# Design review: a nanobody against a sugar ABC transporter ATP-binding protein

Target, a sugar ABC transporter ATP-binding protein: MSKSLKDLIASDIDLVFMQLEDFGEVHKIEGKSITIIIDNDTLVTMKNGNILGVAESDTLIFARTEDLEGEKAPGSALNVDGRECTVDSWAENLGITQIALHHTRMV

Starting nanobody, numbered sequentially along the chain: EVQLQASGGGFVQPGGSLRLSCAASGSTSIFFLTGWFRQAPGKEREFVSAITAGSRIISYYADSVKGRFTISRDNSKNTVYLQMNSLRAEDTATYYCAPAHYVGGEFLFDYWGQGTQVTVSS

Structure prediction before any mutation:
């Protein structure tokens, strides 16, 4: 019948990998230098969609799953660029990990 | 806080051409895609075209516009264009552009700004 945008480009994870190649920046996560994207505009979309656990989040990052040391549960600490953050959400899809977090207010 | 503004609509005769512009303001483009959509009165909003951000250009078109419409971008101006040729009465609609966001393994288009009216009539 009709093709939706979902049918044309849905689940095309290659676009996320391409974005990491083009716009990713090196940050230290738990002391390890890895390439991530910080995408706070998508975080706003998640909050507007009432995605659980992200109401207080201030940062959303994307990374290759293989660059991370394994999933951390919500409430866990995560050091980002020398600052302590708390994981609010951790989602892995097809080699890409998306992490919502908030910064601890210590500086 | 991304703001996309569609412009360039107007009245045109069948067979004519228009170029629409979608300009981002207020932030850098970190979008996976910018998409064009249209909605005629009494109809559901439908996909028209989309283009990737970044160094690799991949363009997508709905079957109804392939060969007539061309999507392009100018990164220096942070602007996406939709060149519409061989326009038909059925292309009459309000045209919107929107960024894609990647959430939960799916691309979602959100933040629908104001649209621009395209009217194709003799």
């Amino acid at each position: 019948m009709s093709k939706s945008l979902k049918d044309l480009i849905a689940s095309d994870i290659d676009l996320v990998f391409m974005q990491l190649e083009d716009f990713g920046e090196v940050h230290k996560i738990e002391g390890k230098s890895i390439t991530i994207i910080i995408d706070n505009d998508t975080l706003v979309t998640m909050k507007n969609g009432n995605i659980l656990g992200v109401a207080e989040s201030d940062t959303l990052i994307f990374a290759r799953t293989e660059d991370l040391e394994g999933e951390k549960a919500p409430g866990s600490a995560l050091n980002v660029d020398g600052r302590e953050c708390t994981v609010d959400s951790w989602a892995e899809n097809l080699g890409i990990t998306q992490i919502a977090l908030h910064h601890t207010r210590m500086v | 806080e991304v703001q996309l503004q569609a412009s360039g609509g107007g009245f045109v005769q069948p067979g004519g051409s228009l170029r629409l512009s979608c300009a981002a303001s207020g932030s850098t483009s970190i979008f996976f895609l910018t998409g064009w959509f249209r909605q005629a009165p009494g109809k559901e909003r439908e996909f028209v075209s989309a283009i990737t951000a970044g160094s690799r250009i991949i363009s997508y078109y709905a079957d109804s516009v392939k060969g007539r419409f061309t999507i392009s971008r100018d990164n220096s101006k942070n602007t996406v264009y939709l060149q519409m040729n061989s326009l038909r009465a059925e292309d009459t609609a309000t045209y919107y552009c929107a960024p894609a966001h990647y959430v939960g393994g799916e691309f979602l288009f959100d933040y629908w700004g104001q649209g621009t009216q395209v009217t194709v009539s003799s």

Every structure and binding outcome here is a prediction drawn from a modeled interface, and none was measured.

## Design 1: Leu33 to Lys

Predicted affinity following the mutation of Leu33 to Lys in CDR1 turned out far lower. Leu33 had rested against target Ile9 and Leu15, and the variant could not be placed reliably. A charged amine probably suited these aliphatic neighbors poorly. The starting nanobody remained the parent.

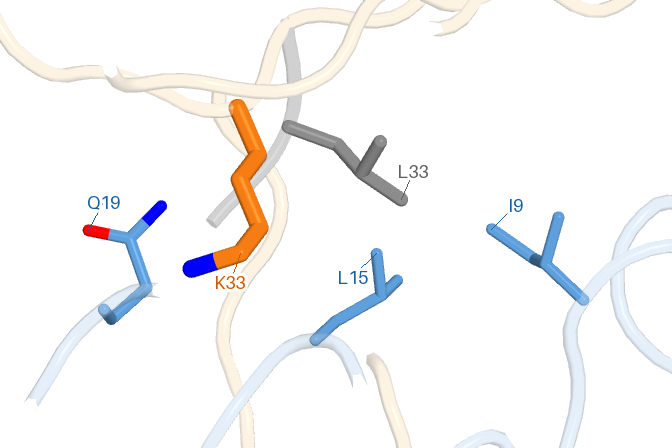
Leu33 to Lys overlaid on the parent's pose, with the old side chain gray, the new one orange and target Ile9, Leu15 and Gln19 blue. Each close-up shows one of several predicted models, with close polar atoms joined by dashes; only those that persist from model to model count as bonds in the text.

## Design 2: Ser29 to Leu, Arg56 to Glu, Tyr111 to Leu

For the variant combining Ser29 to Leu, Arg56 to Glu and Tyr111 to Leu, predicted affinity fell relative to the parent. Ser29 in CDR1 had lacked a steady partner, Tyr111 in CDR3 had touched target Val44, and Arg56 in CDR2 had lain against target Met18 while forming a salt bridge with Glu21. Repulsion from Glu21 was a plausible cause, but no mutation was isolated and no dependable pose emerged. All three were dropped.

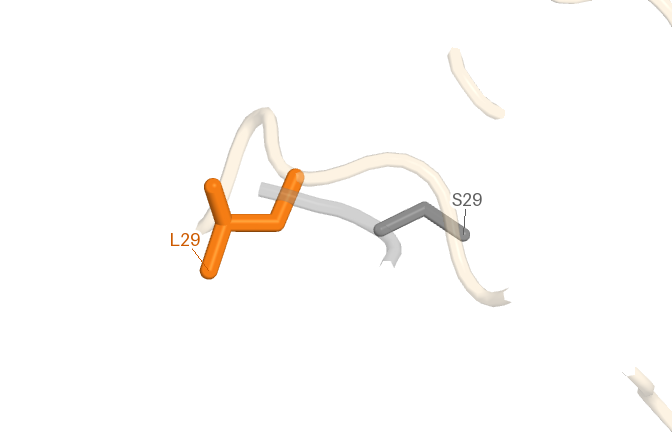
Ser29 to Leu overlaid on the parent's pose, with no target residue near enough to draw.

## Design 3: Phe32 to Arg, Gly105 to Asp

Mutating Phe32 to Arg in CDR1 and Gly105 to Asp in CDR3 strengthened predicted binding. Phe32 had contacted target Val16, Gln19 and Phe62. Arg32 kept Gln19, reached Phe23 and formed a salt bridge with Asp39, whereas binder Asp105 only grazed target Asp12 and Asn93. The new charge pair seemed the likelier contributor, although the mutations were not separated. This design became the parent.

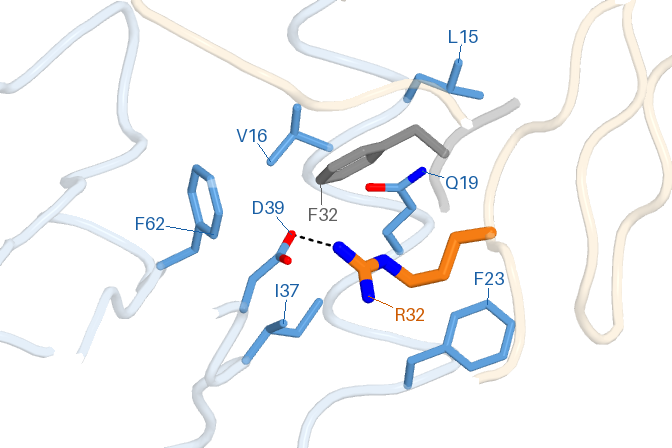
Phe32 to Arg among target Leu15, Val16, Gln19, Phe23, Ile37, Asp39 and Phe62.

## Design 4: His101 to Tyr, Phe107 to Met

Modeled affinity after mutating His101 to Tyr and Phe107 to Met, both in CDR3, came out far lower. His101 had fitted against target helix residues Asp41, Thr42 and Thr45, hydrogen bonding to Thr42. Phe107 had covered target Asp12, Leu15, Val16 and Gln19. Tyrosine may have crowded the helix, and methionine lacked the ring's flat surface, but there was no trustworthy pose to distinguish these effects. Neither mutation was kept.

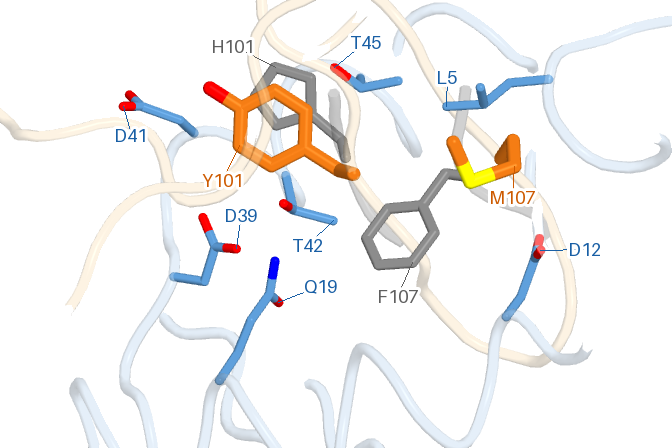
His101 to Tyr and Phe107 to Met overlaid on the parent's pose, with target Leu5, Asp12, Gln19, Asp39, Asp41, Thr42 and Thr45.

## Design 5: Ala53 to Ile, His101 to Asn, Asp105 to Tyr

With Ala53 to Ile, His101 to Asn and Asp105 to Tyr, computed affinity fell far below the parent's. Ala53 in CDR2 and Asp105 in CDR3 had only brushed the target, so bulky replacements may have lacked room. The shorter Asn101 may also have missed histidine's hydrogen bond to target Thr42. The variant's placement was uncertain, and it was set aside.

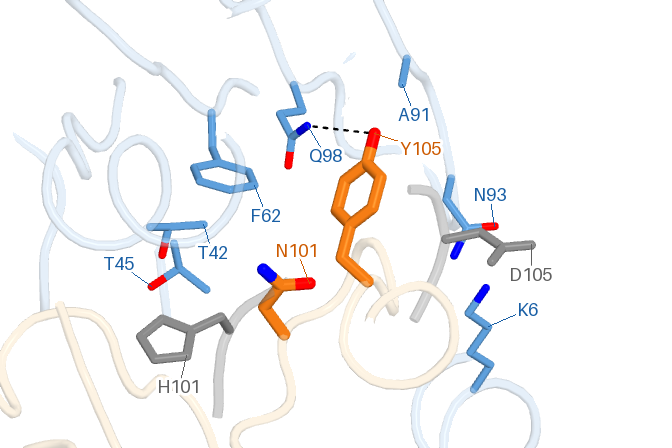
His101 to Asn and Asp105 to Tyr with target Lys6, Thr42, Thr45, Phe62, Ala91, Asn93 and Gln98.

## Design 6: Ala53 to Pro, Tyr102 to Arg, Gly104 to Ser

Changing Ala53 to Pro, Tyr102 to Arg and Gly104 to Ser greatly weakened predicted binding. Tyr102 in CDR3 had nestled among target Asp12, Ile13, Val16 and Phe62 and hydrogen bonded to Asn93. Arginine probably fitted this largely nonpolar site badly, though the other mutations could have altered loop shape. No reliable pose was found, and design 3 stayed the parent.

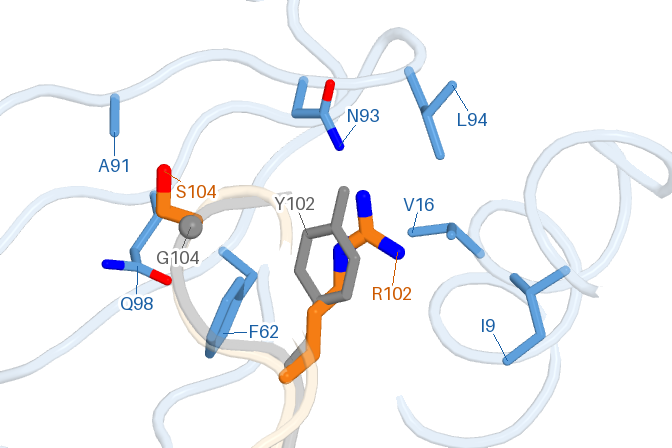
Tyr102 to Arg and Gly104 to Ser with target Ile9, Val16, Phe62, Ala91, Asn93, Leu94 and Gln98.

## Design 7: Gly104 to Pro

Predicted affinity following Gly104 to Pro in CDR3 was essentially unchanged. Glycine had skimmed target Asn93 and Gln98, while proline settled against Ala91 and Gln98. The pose shifted, so that binder Arg32 traded target Gln19 for Phe17 and binder Leu33 reached Val16, but binder Arg56 and Ile58 left Met18. Gains and losses apparently canceled, and the parent was retained.

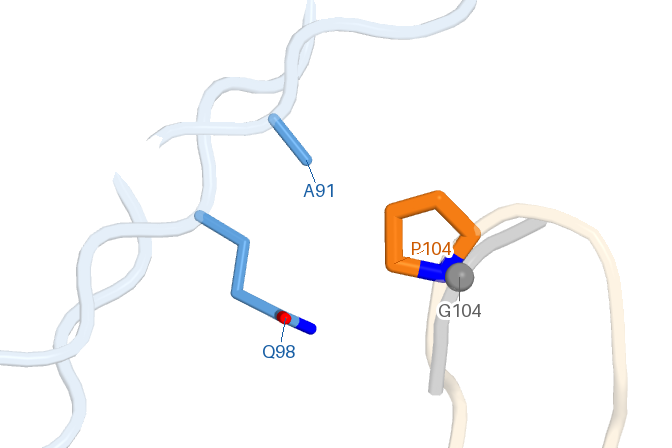
Gly104 to Pro beside target Ala91 and Gln98.

## Design 8: Phe107 to Leu

For the Phe107 to Leu variant, expected affinity dropped steeply against the parent. The CDR3 ring had spanned target Asp12, Leu15, Val16 and Gln19, with its backbone hydrogen bonded to Asp12. Leucine, though also hydrophobic, perhaps could not cover that patch from this loop conformation. The variant had no well-defined pose and was not adopted.

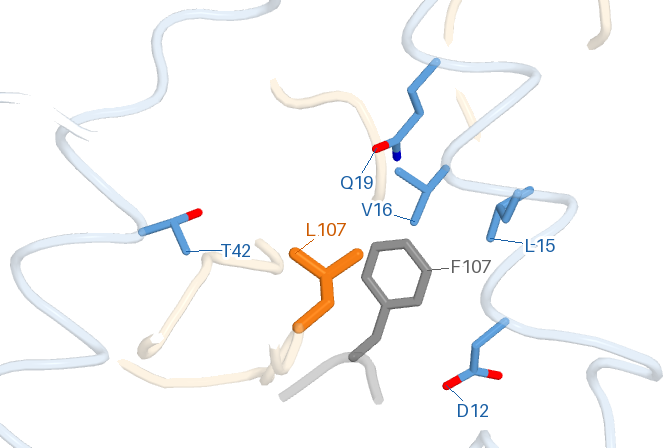
Phe107 to Leu overlaid on the parent's pose, with target Asp12, Leu15, Val16, Gln19 and Thr42.

## Design 9: Ser29 to Lys, Leu33 to Ile, Gly104 to Arg

Mutating Ser29 to Lys, Leu33 to Ile and Gly104 to Arg left predicted binding about as it was. Lys29 formed a salt bridge with target Asp41, Ile33 met target Ile9, Val16 and Phe17, and Arg104 made hydrogen bonds to target Leu52, Ser89, Asn93 and Gln98. The pose shifted, however, and CDR2 again lost target Met18. That loss and the cost of desolvating charged groups may have offset the gains. The parent did not change.

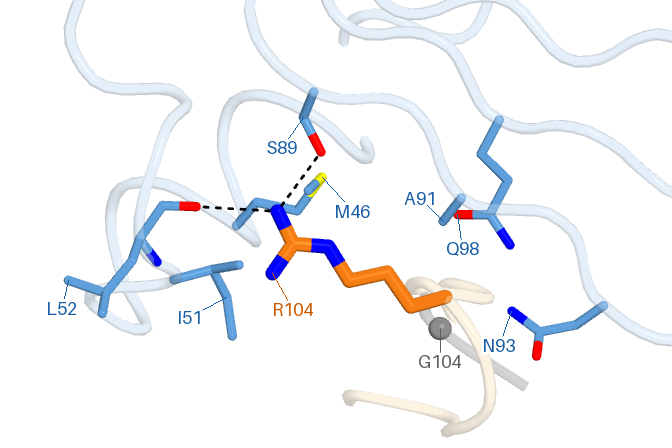
Gly104 to Arg among target Met46, Ile51, Leu52, Ser89, Ala91, Asn93 and Gln98.

## Design 10: Arg32 to Phe, Ile57 to Pro, Asp105 to Gly

Computed affinity following Arg32 to Phe, Ile57 to Pro and Asp105 to Gly turned out lower. This undid design 3, removing the salt bridge to target Asp39, and added a CDR2 proline with no steady target contact. Binder Ser55, Arg56 and Tyr102 also lost interactions with target Asp22, Met18 and Asn93, respectively. Either the reversions or a distorted CDR2 could have been responsible, and the variant was dropped.

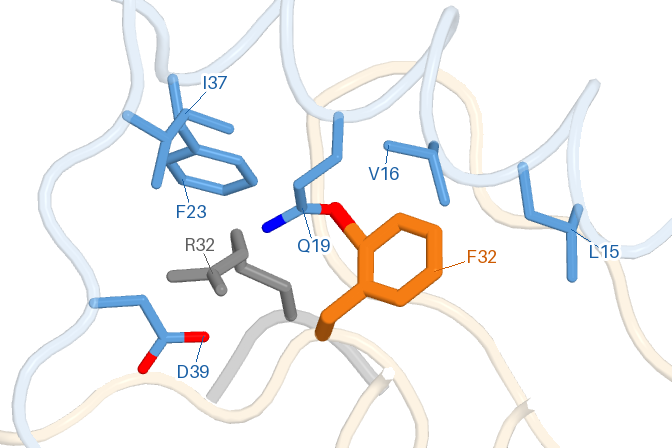
Arg32 to Phe among target Leu15, Val16, Gln19, Phe23, Ile37 and Asp39.

## Design 11: Ser55 to Leu, Arg56 to Val, Tyr102 to Ile

For the variant carrying Ser55 to Leu, Arg56 to Val and Tyr102 to Ile, predicted affinity fell sharply. In the parent, Ser55 had hydrogen bonded to target Asp22, Arg56 had paired with target Glu21 and Asp22, and Tyr102 had hydrogen bonded to target Asn93. Aliphatic side chains could supply none of these interactions, which may explain why no convincing pose appeared. None was carried forward.

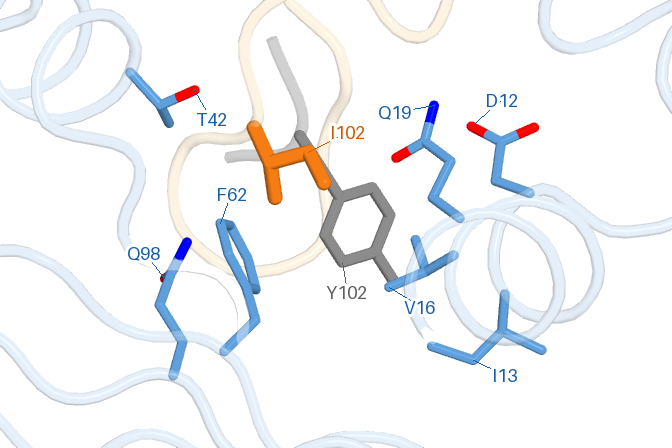
Tyr102 to Ile overlaid on the parent's pose, with target Asp12, Ile13, Val16, Gln19, Thr42, Phe62 and Gln98.

## Design 12: Arg56 to Leu

In CDR2, Arg56 to Leu alone greatly weakened modeled binding. Leucine might have suited target Met18, but it could not replace the salt bridges to Glu21 and Asp22, and the complex was poorly defined. Consistent with the glutamate and valine variants, this suggested that the parent relied on a positive charge here. Arg56 stayed.

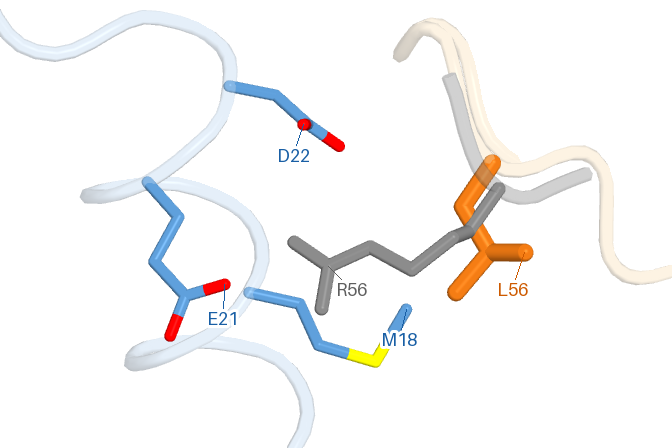
Arg56 to Leu overlaid on the parent's pose, with target Met18, Glu21 and Asp22.

## Design 13: His101 to Lys, Phe109 to Val

Predicted affinity after His101 to Lys and Phe109 to Val in CDR3 proved far lower. Flexible lysine probably failed to reproduce histidine's fit around target Thr42, and valine may have fallen short of target Leu5, which Phe109 had touched. The pose was unresolved and the parent stood. Every His101 replacement had fared badly, though always alongside other mutations.

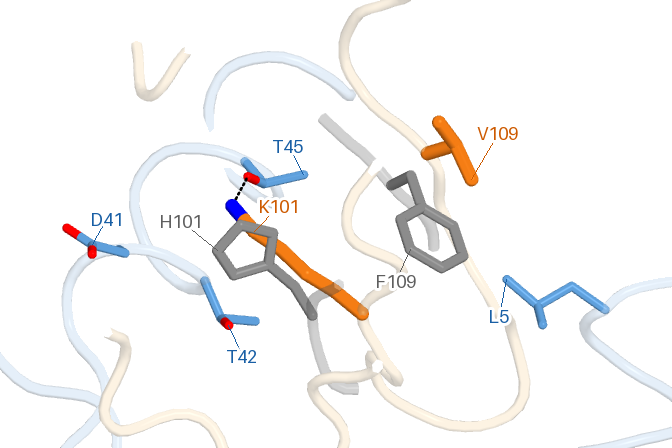
His101 to Lys and Phe109 to Val with target Leu5, Asp41, Thr42 and Thr45.

## Design 14: Arg32 to Glu

For the Arg32 to Glu variant, modeled affinity sank far below the parent's. Arg32 had lain against target Gln19 and Phe23 and paired with Asp39. No credible pose was obtained, but turning that attraction into repulsion would fit the milder loss in design 10, which had neutral phenylalanine here. Arg32 was retained.

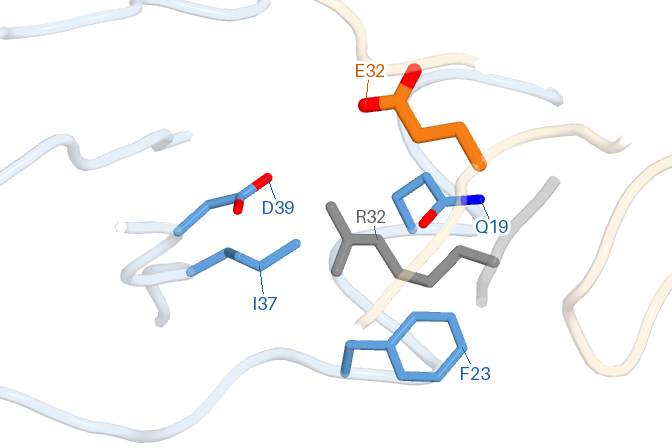
Arg32 to Glu with target Gln19, Phe23, Ile37 and Asp39.

## Design 15: Gly104 to Pro, Phe107 to Leu, Asp110 to Pro

Within CDR3, combining Gly104 to Pro, Phe107 to Leu and Asp110 to Pro strengthened predicted binding. In a shifted pose, Leu107 left phenylalanine's former patch for target Leu5, Lys6, Ile9 and Phe17. Pro104 rested on target Ala91, Asn93 and Gln98, and Pro110 on target Thr45, which aspartate had only grazed. Binder Arg32 gained a hydrogen bond to the backbone of target Phe17, while CDR2 lost target Met18.

Pro104 alone had been neutral and Leu107 alone very harmful, so the prolines may have shaped the loop to give leucine a different hydrophobic site. Pro110 was never tested alone. This design became the parent.

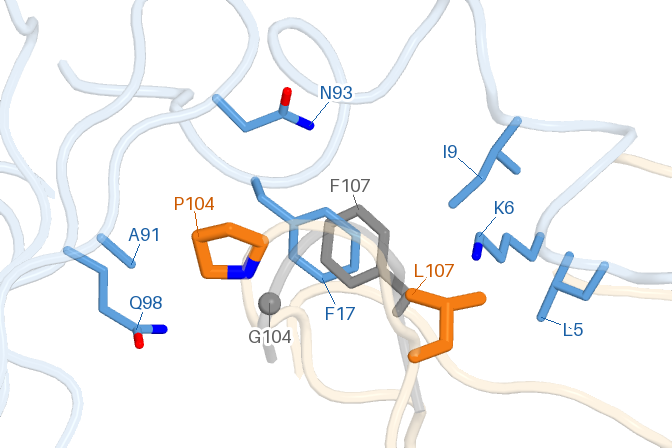
Gly104 to Pro and Phe107 to Leu with target Leu5, Lys6, Ile9, Phe17, Ala91, Asn93 and Gln98.

## Design 16: Tyr111 to Lys

Predicted affinity following Tyr111 to Lys in CDR3 turned out far higher. Neither the parent's tyrosine nor the lysine held a steady target contact. Elsewhere, binder Glu1 gained contact with target Val44 and Asn48, hydrogen bonding to the latter. Binder Tyr102 lost its hydrogen bond to target Asn93, and binder Leu108 and Pro110 left target Thr45. Removing the ring may have let the nanobody's N-terminus approach, but the contacts did not clearly explain so large a gain. The mutation was kept.

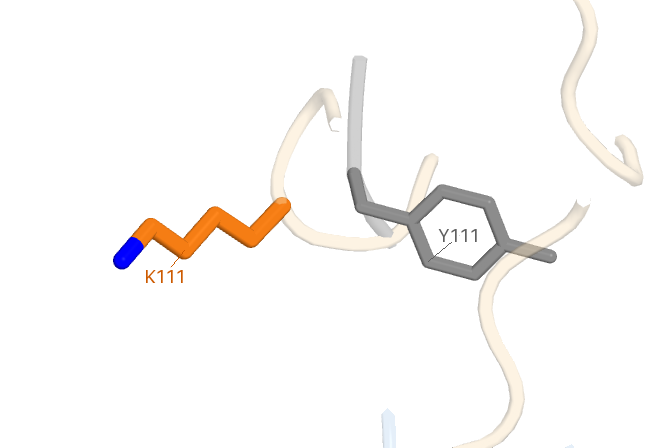
Tyr111 to Lys, with no target residue near enough to draw.

## The best design and what the predictions favored

Design 16 was the best overall, with far stronger predicted binding than the start and a confidently modeled interface. It carried Phe32 to Arg, Gly104 to Pro, Gly105 to Asp, Phe107 to Leu, Asp110 to Pro and Tyr111 to Lys.

Its sequence: EVQLQASGGGFVQPGGSLRLSCAASGSTSIFRLTGWFRQAPGKEREFVSAITAGSRIISYYADSVKGRFTISRDNSKNTVYLQMNSLRAEDTATYYCAPAHYVPDELLFPKWGQGTQVTVSS

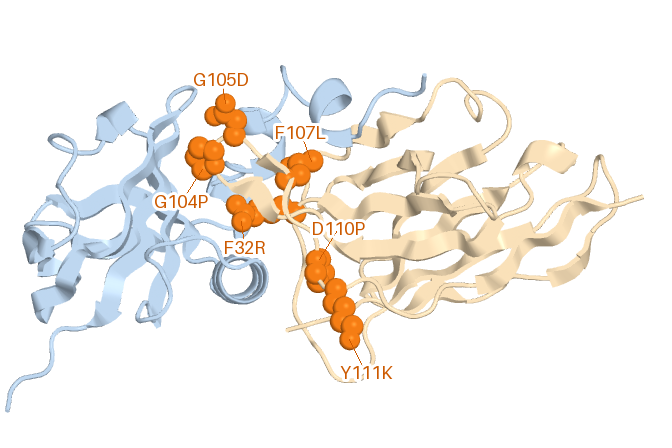
The whole final complex, with the target pale blue, the binder pale orange and side chains that differ from the start as orange spheres.

The predictions favored hydrophobic side chains against the target's N-terminal helices, supplied by binder Leu33, Phe47 and Leu107. Leu107 worked only in the company of Pro104 and Pro110, and without them phenylalanine was much preferred. CDR3 also appeared to rely on His101 for hydrogen bonds to target Thr42 and Thr45, and on aromatic Tyr102 against target Ile13 and Phe17, although neither was mutated alone.

Positive charge was favored at binder position 32, opposite target Asp39, and at 56, although Arg56 ended against target Leu15 without its earlier salt bridges. Lysine was strongly favored over tyrosine at binder position 111, apparently indirectly. The predictions argued against lysine at binder position 33, an acid at 32, an aliphatic residue at 56, and assuming that added contacts alone would improve binding.